Scientist: A tyrosine, with its broad ring and polar tip, stands out on a helix of our target, the Xre family antitoxin component of a Veillonellaceae toxin-antitoxin system. The binder is a 121-residue nanobody, numbered sequentially rather than by an antibody scheme.

The target sequence is: MHFDYIRLRARIREKLGSDVVFAARLGISKTSLSLRLNNQLHFSQRDIYNSMRILQIRPDEVGAYFFERPRCEEFYF

The starting nanobody is: QWQLVESGGGLVQAGGSLRLSCTASGFPFIPEFMGWYRQTAGNEREWVAWIDLDGYTQYADSVKGRFTISRDNAKNTVYLQMNSLKPEDTAVYYCAAIQIFAELGTPAMYWGQGTPVTVSS

Colleague: Every structure and outcome we discuss is a computed prediction, with no experiment behind it. Each mutant is compared with the parent sequence, meaning the best design up to that point. The starting nanobody has no reliable placement on the target.

Scientist: Briefly, how does p.Gln99His/p.Phe101Trp change binding?

Colleague: It leaves predicted binding about as is. Both mutations lie in CDR3, the nanobody's third binding loop, where an amide becomes an imidazole and an aromatic side chain grows. The pose stays uncertain, so the parent sequence is kept.

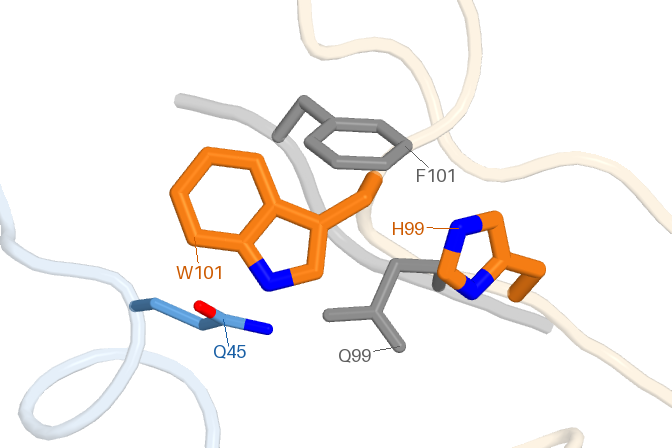
The p.Gln99His/p.Phe101Trp sites with target Gln45, showing old side chains in gray, new ones in orange and target residues in blue. Dashes in these pictures mark polar contacts in a single prediction; the text follows the consensus of the predictions, so the two can differ.

Scientist: What is your verdict on p.Trp50Met: a help, a hindrance or neither?

Colleague: Neither, really, by the prediction. A bulky ring in CDR2 gives way to a flexible thioether, but neither version docks convincingly, leaving no contacts to compare. The binder keeps Trp50.

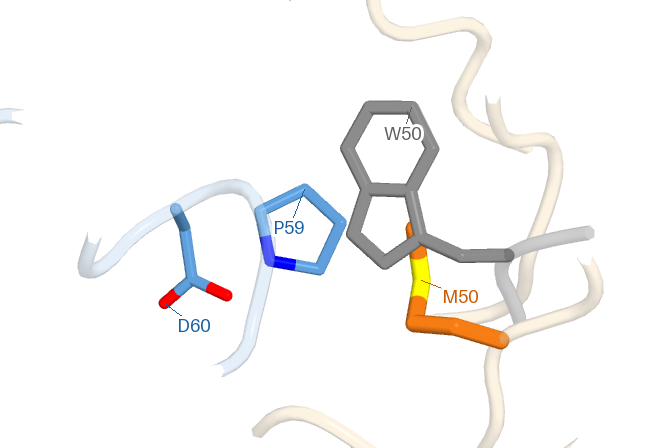
Close-up of p.Trp50Met with target Pro59 and Asp60.

Scientist: Gain, loss or no change from p.Phe101Ile?

Colleague: No real change is predicted. This CDR3 position stays hydrophobic while going from flat to branched, and the binding mode remains unresolved. The mutation is dropped.

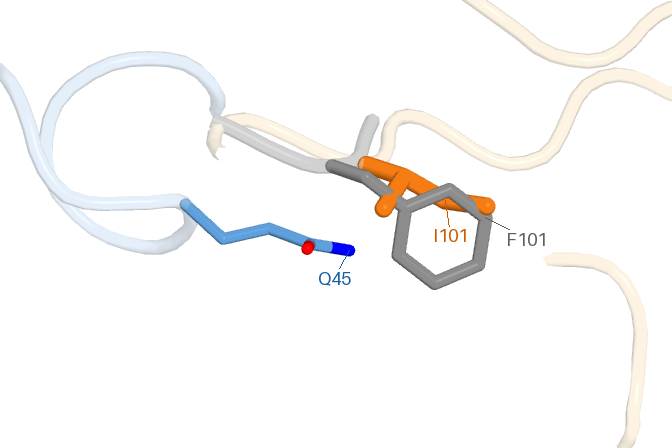
The p.Phe101Ile site, drawn with target Gln45.

Scientist: Does p.Gly105Leu improve complementarity at the interface?

Colleague: No, modelled binding is essentially unchanged. Leucine adds a greasy side chain where CDR3 had a flexible glycine, yet the nanobody still finds no definite seat. The parent sequence stands.

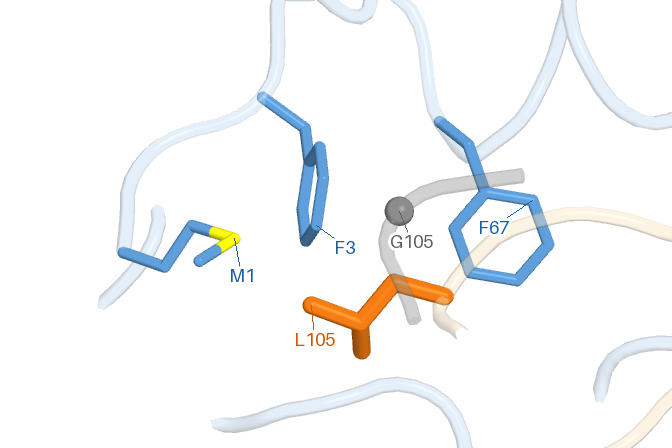
View of p.Gly105Leu with target Met1, Phe3 and Phe67.

Scientist: If the p.Ile98Pro mutant were built, would it beat the parent sequence?

Colleague: Probably not; they are expected to be even. Proline restricts the backbone near the start of CDR3, but no trustworthy pose emerges, and binder Ile98 stays.

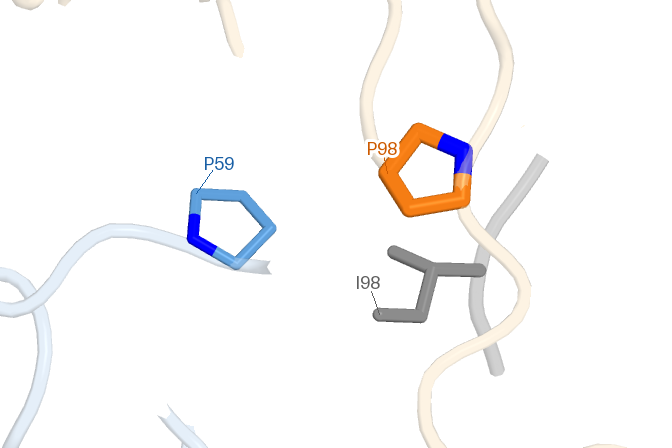
Close-up of p.Ile98Pro with target Pro59.

Scientist: What does p.Phe101Tyr/p.Gly105Ile do to binding?

Colleague: It leaves computed binding much the same. CDR3 acquires a hydroxyl and a branched hydrophobe, with its placement still too uncertain to interpret. We continue from the starting sequence.

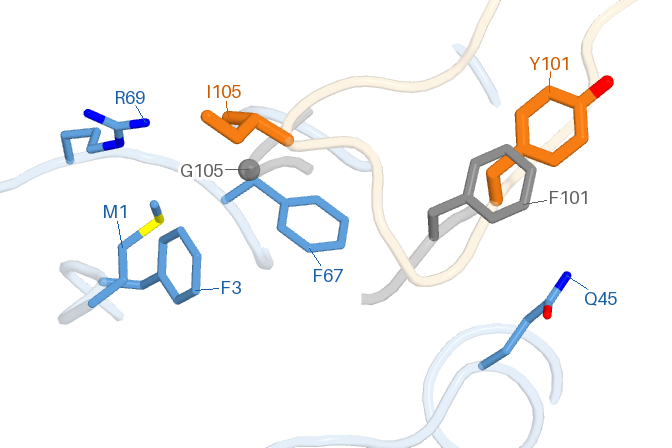
The p.Phe101Tyr/p.Gly105Ile sites with target Met1, Phe3, Gln45, Phe67 and Arg69.

Scientist: Is p.Glu32Tyr/p.Gly105Tyr a help, a hindrance or neither?

Colleague: A large help, as predicted, and this mutant becomes the parent sequence. There is now a defined pose. Binder Tyr32, in CDR1, rests against the target's helical Tyr49, while binder Tyr105, in CDR3, lies against target Met1, Phe3 and Phe67.

Those loop residues offer a hydrophobic patch that plausibly suits an aromatic ring. Leucine and isoleucine at binder position 105 bring no such gain, but both appear alongside binder Glu32, so the comparison cannot isolate either tyrosine. The credit belongs to the pair.

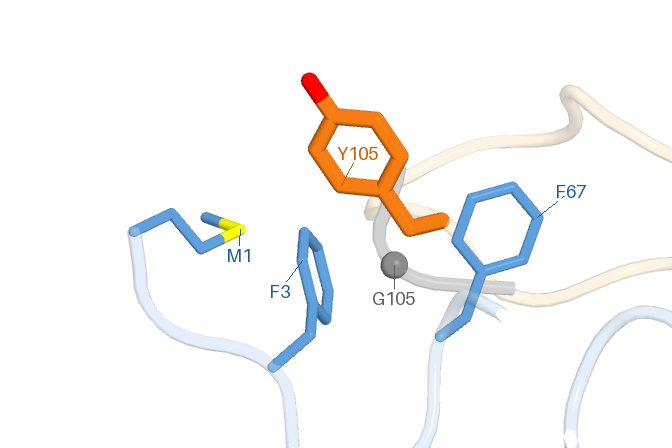
The p.Gly105Tyr mutation with target Met1, Phe3 and Phe67.

Scientist: And p.Pro107Tyr: gain, loss or no change?

Colleague: A predicted gain, and it is carried forward. In CDR3, proline touches only target Phe67, whereas tyrosine also covers target Val62 and Gly63. Glycine has no side chain, so it probably leaves room for a ring to lie close to the helix. Elsewhere, the backbone of binder Ala102 gains a hydrogen bond to target Gln45.

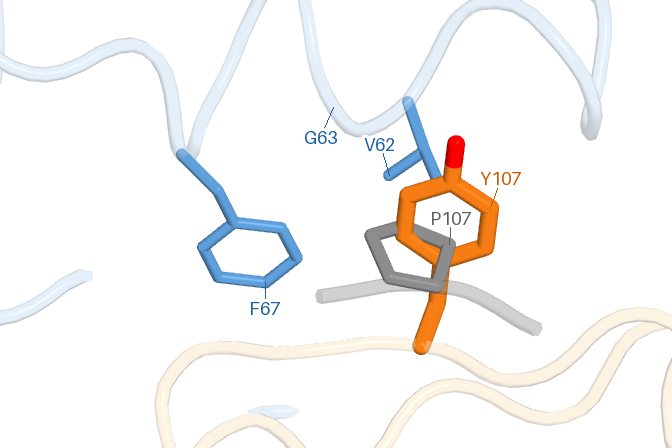
Close-up of p.Pro107Tyr with target Val62, Gly63 and Phe67.

Scientist: Does p.Ile100Leu/p.Tyr107Asn improve the fit to the target?

Colleague: No, predicted binding worsens sharply. In CDR3, binder Ile100 sits against target Ile48, Tyr49, Val62 and Phe67, with a backbone hydrogen bond to target Gln45. Leucine loses that bond and the Phe67 contact. Binder Asn107 only grazes the patch that tyrosine covered.

Binder Tyr105 picks up target Phe67 again, but hydrogen bonds vanish from binder Tyr32 to target Arg53 and from binder Gln99 to target Tyr49, and binder Ile98 leaves target Asp60. A small polar residue seems a poor match for a nonpolar patch, though either mutation could be responsible. Both are discarded.

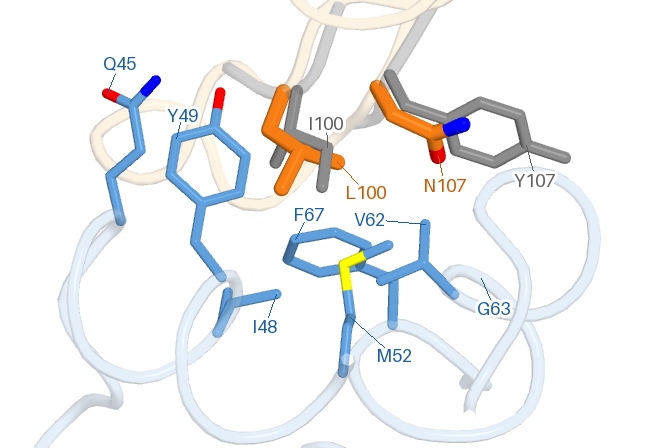
The p.Ile100Leu/p.Tyr107Asn sites with target Gln45, Ile48, Tyr49, Met52, Val62, Gly63 and Phe67.

Scientist: Suppose p.Phe33Asn/p.Tyr56Ile were made. Would it outdo the parent sequence?

Colleague: Probably not; it is predicted to fall short. Binder Phe33, in CDR1, presses against target Tyr49, Met52 and Pro59, which asparagine scarcely reaches. Binder Tyr56, in CDR2, lies along target Arg53, which isoleucine merely brushes.

Binder Ile98 shifts from target Asp60 to Val62. New hydrogen bonds join binder Tyr37 to the backbone of target Asp60, and the backbone of binder Ile100 to target Tyr49. These apparently cannot repay the lost ring packing, although each mutation's share is unknown. The parent sequence stays.

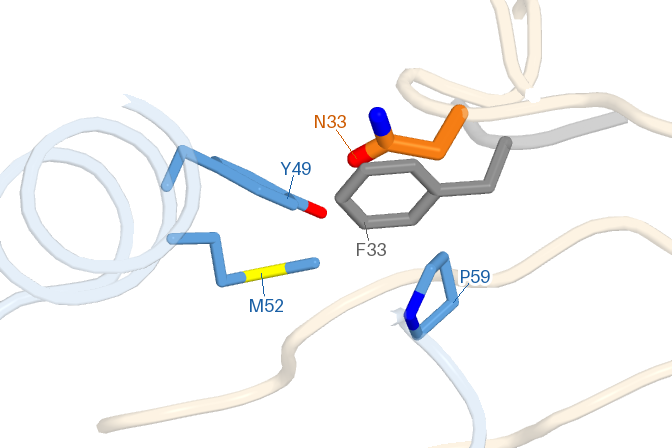
The p.Phe33Asn mutation with target Tyr49, Met52 and Pro59.

Scientist: Tell me briefly how p.Phe33Tyr affects binding.

Colleague: It boosts predicted binding and joins the parent sequence. The ring still meets target Tyr49 and Pro59, but loses target Met52, and no hydrogen bond appears for the hydroxyl. The contacts don't explain this gain.

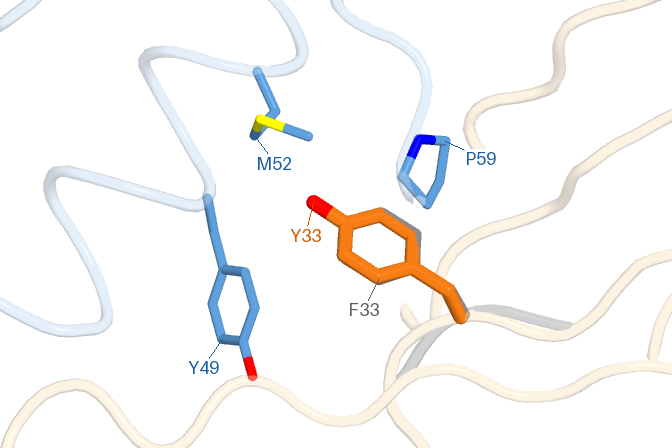
View of p.Phe33Tyr with target Tyr49, Met52 and Pro59.

Scientist: Your verdict on p.Ile100Tyr: help, hindrance or neither?

Colleague: A major hindrance in the prediction, so binder Ile100 stays. Tyrosine keeps the backbone hydrogen bond to target Gln45 and the packing against target Ile48, Tyr49 and Val62. It even reaches target Met52 and adds hydrogen bonds to target Tyr49 and the backbone of target Pro59, while binder Met109 meets target Asp60.

However, it gives up packing against target Gln45 and Phe67, and binder Tyr105 loses target His42. My inference is that the larger ring unsettles the way CDR3 sits. New hydrogen bonds alone are a poor guide to the outcome.

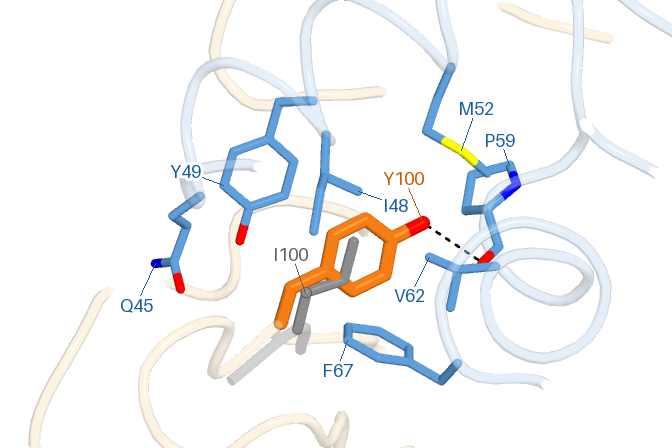
Close-up of p.Ile100Tyr with target Gln45, Ile48, Tyr49, Met52, Pro59, Val62 and Phe67.

Scientist: Does p.Tyr32Arg bring a gain, a loss or no change?

Colleague: No appreciable change in computed binding, and it is not adopted. Arginine still leans on target Tyr49 but lacks tyrosine's hydrogen bond to target Arg53. That suggests the bond is dispensable and a long side chain can stand in for the ring.

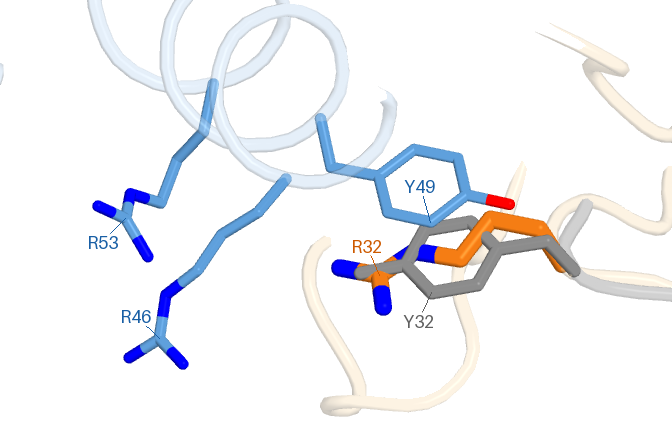
The p.Tyr32Arg site with target Arg46, Tyr49 and Arg53.

Scientist: Does p.Tyr32Leu make the interface more complementary?

Colleague: Yes, modelled binding improves, giving a new parent sequence. Leucine also forgoes the bond to target Arg53, but nestles against both Gln45 and Tyr49 of the target. Binder Tyr33 now reaches target Met52, and target Tyr49 gains packing from binder Asp52 and a hydrogen bond from the backbone of binder Leu53.

In exchange, binder Gln99 loses its hydrogen bond to target Tyr49, and binder Ile100 loses both its packing there and its backbone bond to target Gln45. Being more compact than tyrosine or arginine, leucine may let CDR1 and CDR2 settle around the target's ring.

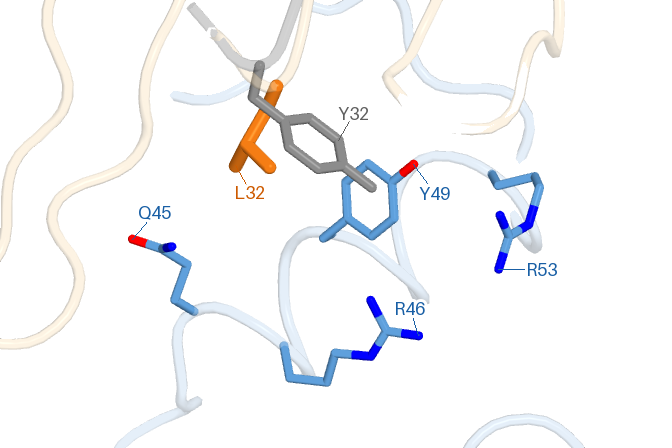
View of p.Tyr32Leu with target Gln45, Arg46, Tyr49 and Arg53.

Scientist: If built, would p.Gln58Trp/p.Tyr107Leu bind better than the parent sequence?

Colleague: Probably not; it is expected to fall far short. In CDR2, binder Gln58 touches target Arg58. Tryptophan extends this to target Met52, Ile57 and Pro59, and hydrogen bonds to that isoleucine's backbone. But binder Leu107 retains only target Val62, abandoning Gly63 and Phe67.

Binder Trp50 gains a hydrogen bond to target Asp60, and binder Ile100 gains a backbone bond to target Gln45 and packing against target Met52. Meanwhile binder Leu32 loses target Gln45, and binder Leu53 lets go of target Tyr49. Both mutants that remove binder Tyr107 fare much worse, which points to that ring, but each carries another mutation. Neither change is kept.

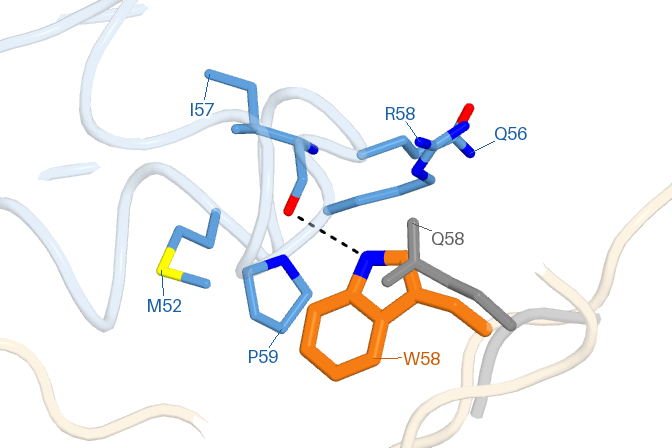
The p.Gln58Trp mutation with target Met52, Gln56, Ile57, Arg58 and Pro59.

Scientist: In short, how does p.Ile98Leu change binding?

Colleague: It leaves predicted binding about level, so the parent sequence is retained. This CDR3 residue stays against target Pro59 and trades target Asp60 for Val62, apparently an even exchange between similar hydrophobic side chains.

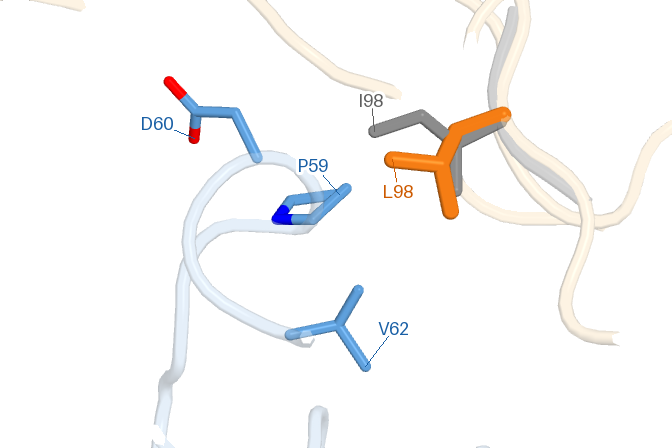
Close-up of p.Ile98Leu with target Pro59, Asp60 and Val62.

Scientist: Which design comes out best overall?

Colleague: The one carrying p.Glu32Leu/p.Phe33Tyr/p.Gly105Tyr/p.Pro107Tyr. It is predicted to bind far better than the start, with a confidently modelled interface.

Its sequence is: QWQLVESGGGLVQAGGSLRLSCTASGFPFIPLYMGWYRQTAGNEREWVAWIDLDGYTQYADSVKGRFTISRDNAKNTVYLQMNSLKPEDTAVYYCAAIQIFAELYTYAMYWGQGTPVTVSS

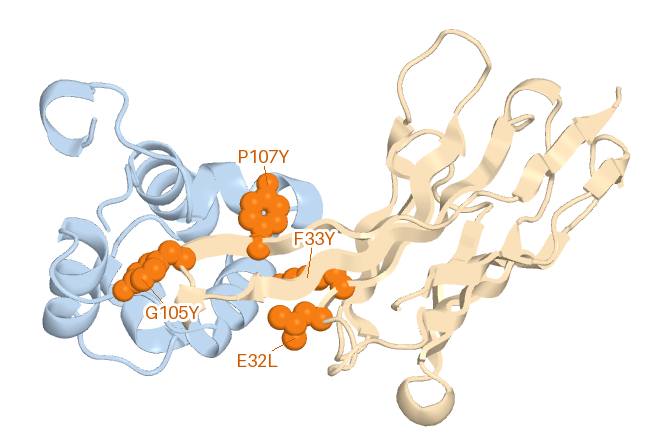
The whole final complex, with the target pale blue, the binder pale orange and the side chains that differ from the start as orange spheres.

Scientist: So what does this target want from a binder?

Colleague: The predictions favor surrounding target Tyr49, with a compact hydrophobe at binder position 32 and an aromatic ring, preferably tyrosine, at 33. In CDR2, binder Asp54 hydrogen bonds to that target tyrosine and forms a salt bridge with target Arg53, against which binder Tyr56 rests. In the framework, binder Tyr37 hydrogen bonds to target Asp60 and binder Trp47 meets target Arg58. No mutant probes binder positions 37, 47 or 54.

In CDR3, the predictions favor tyrosine at 105 over target Met1, Phe3 and His42, tyrosine at 107 across target Val62, Gly63 and Phe67, and isoleucine at 100 against target Gln45, Ile48 and Val62. They argue against tyrosine at binder position 100 and, less firmly because those mutations come in pairs, against replacing the rings at binder positions 33, 56 and 107 with smaller side chains.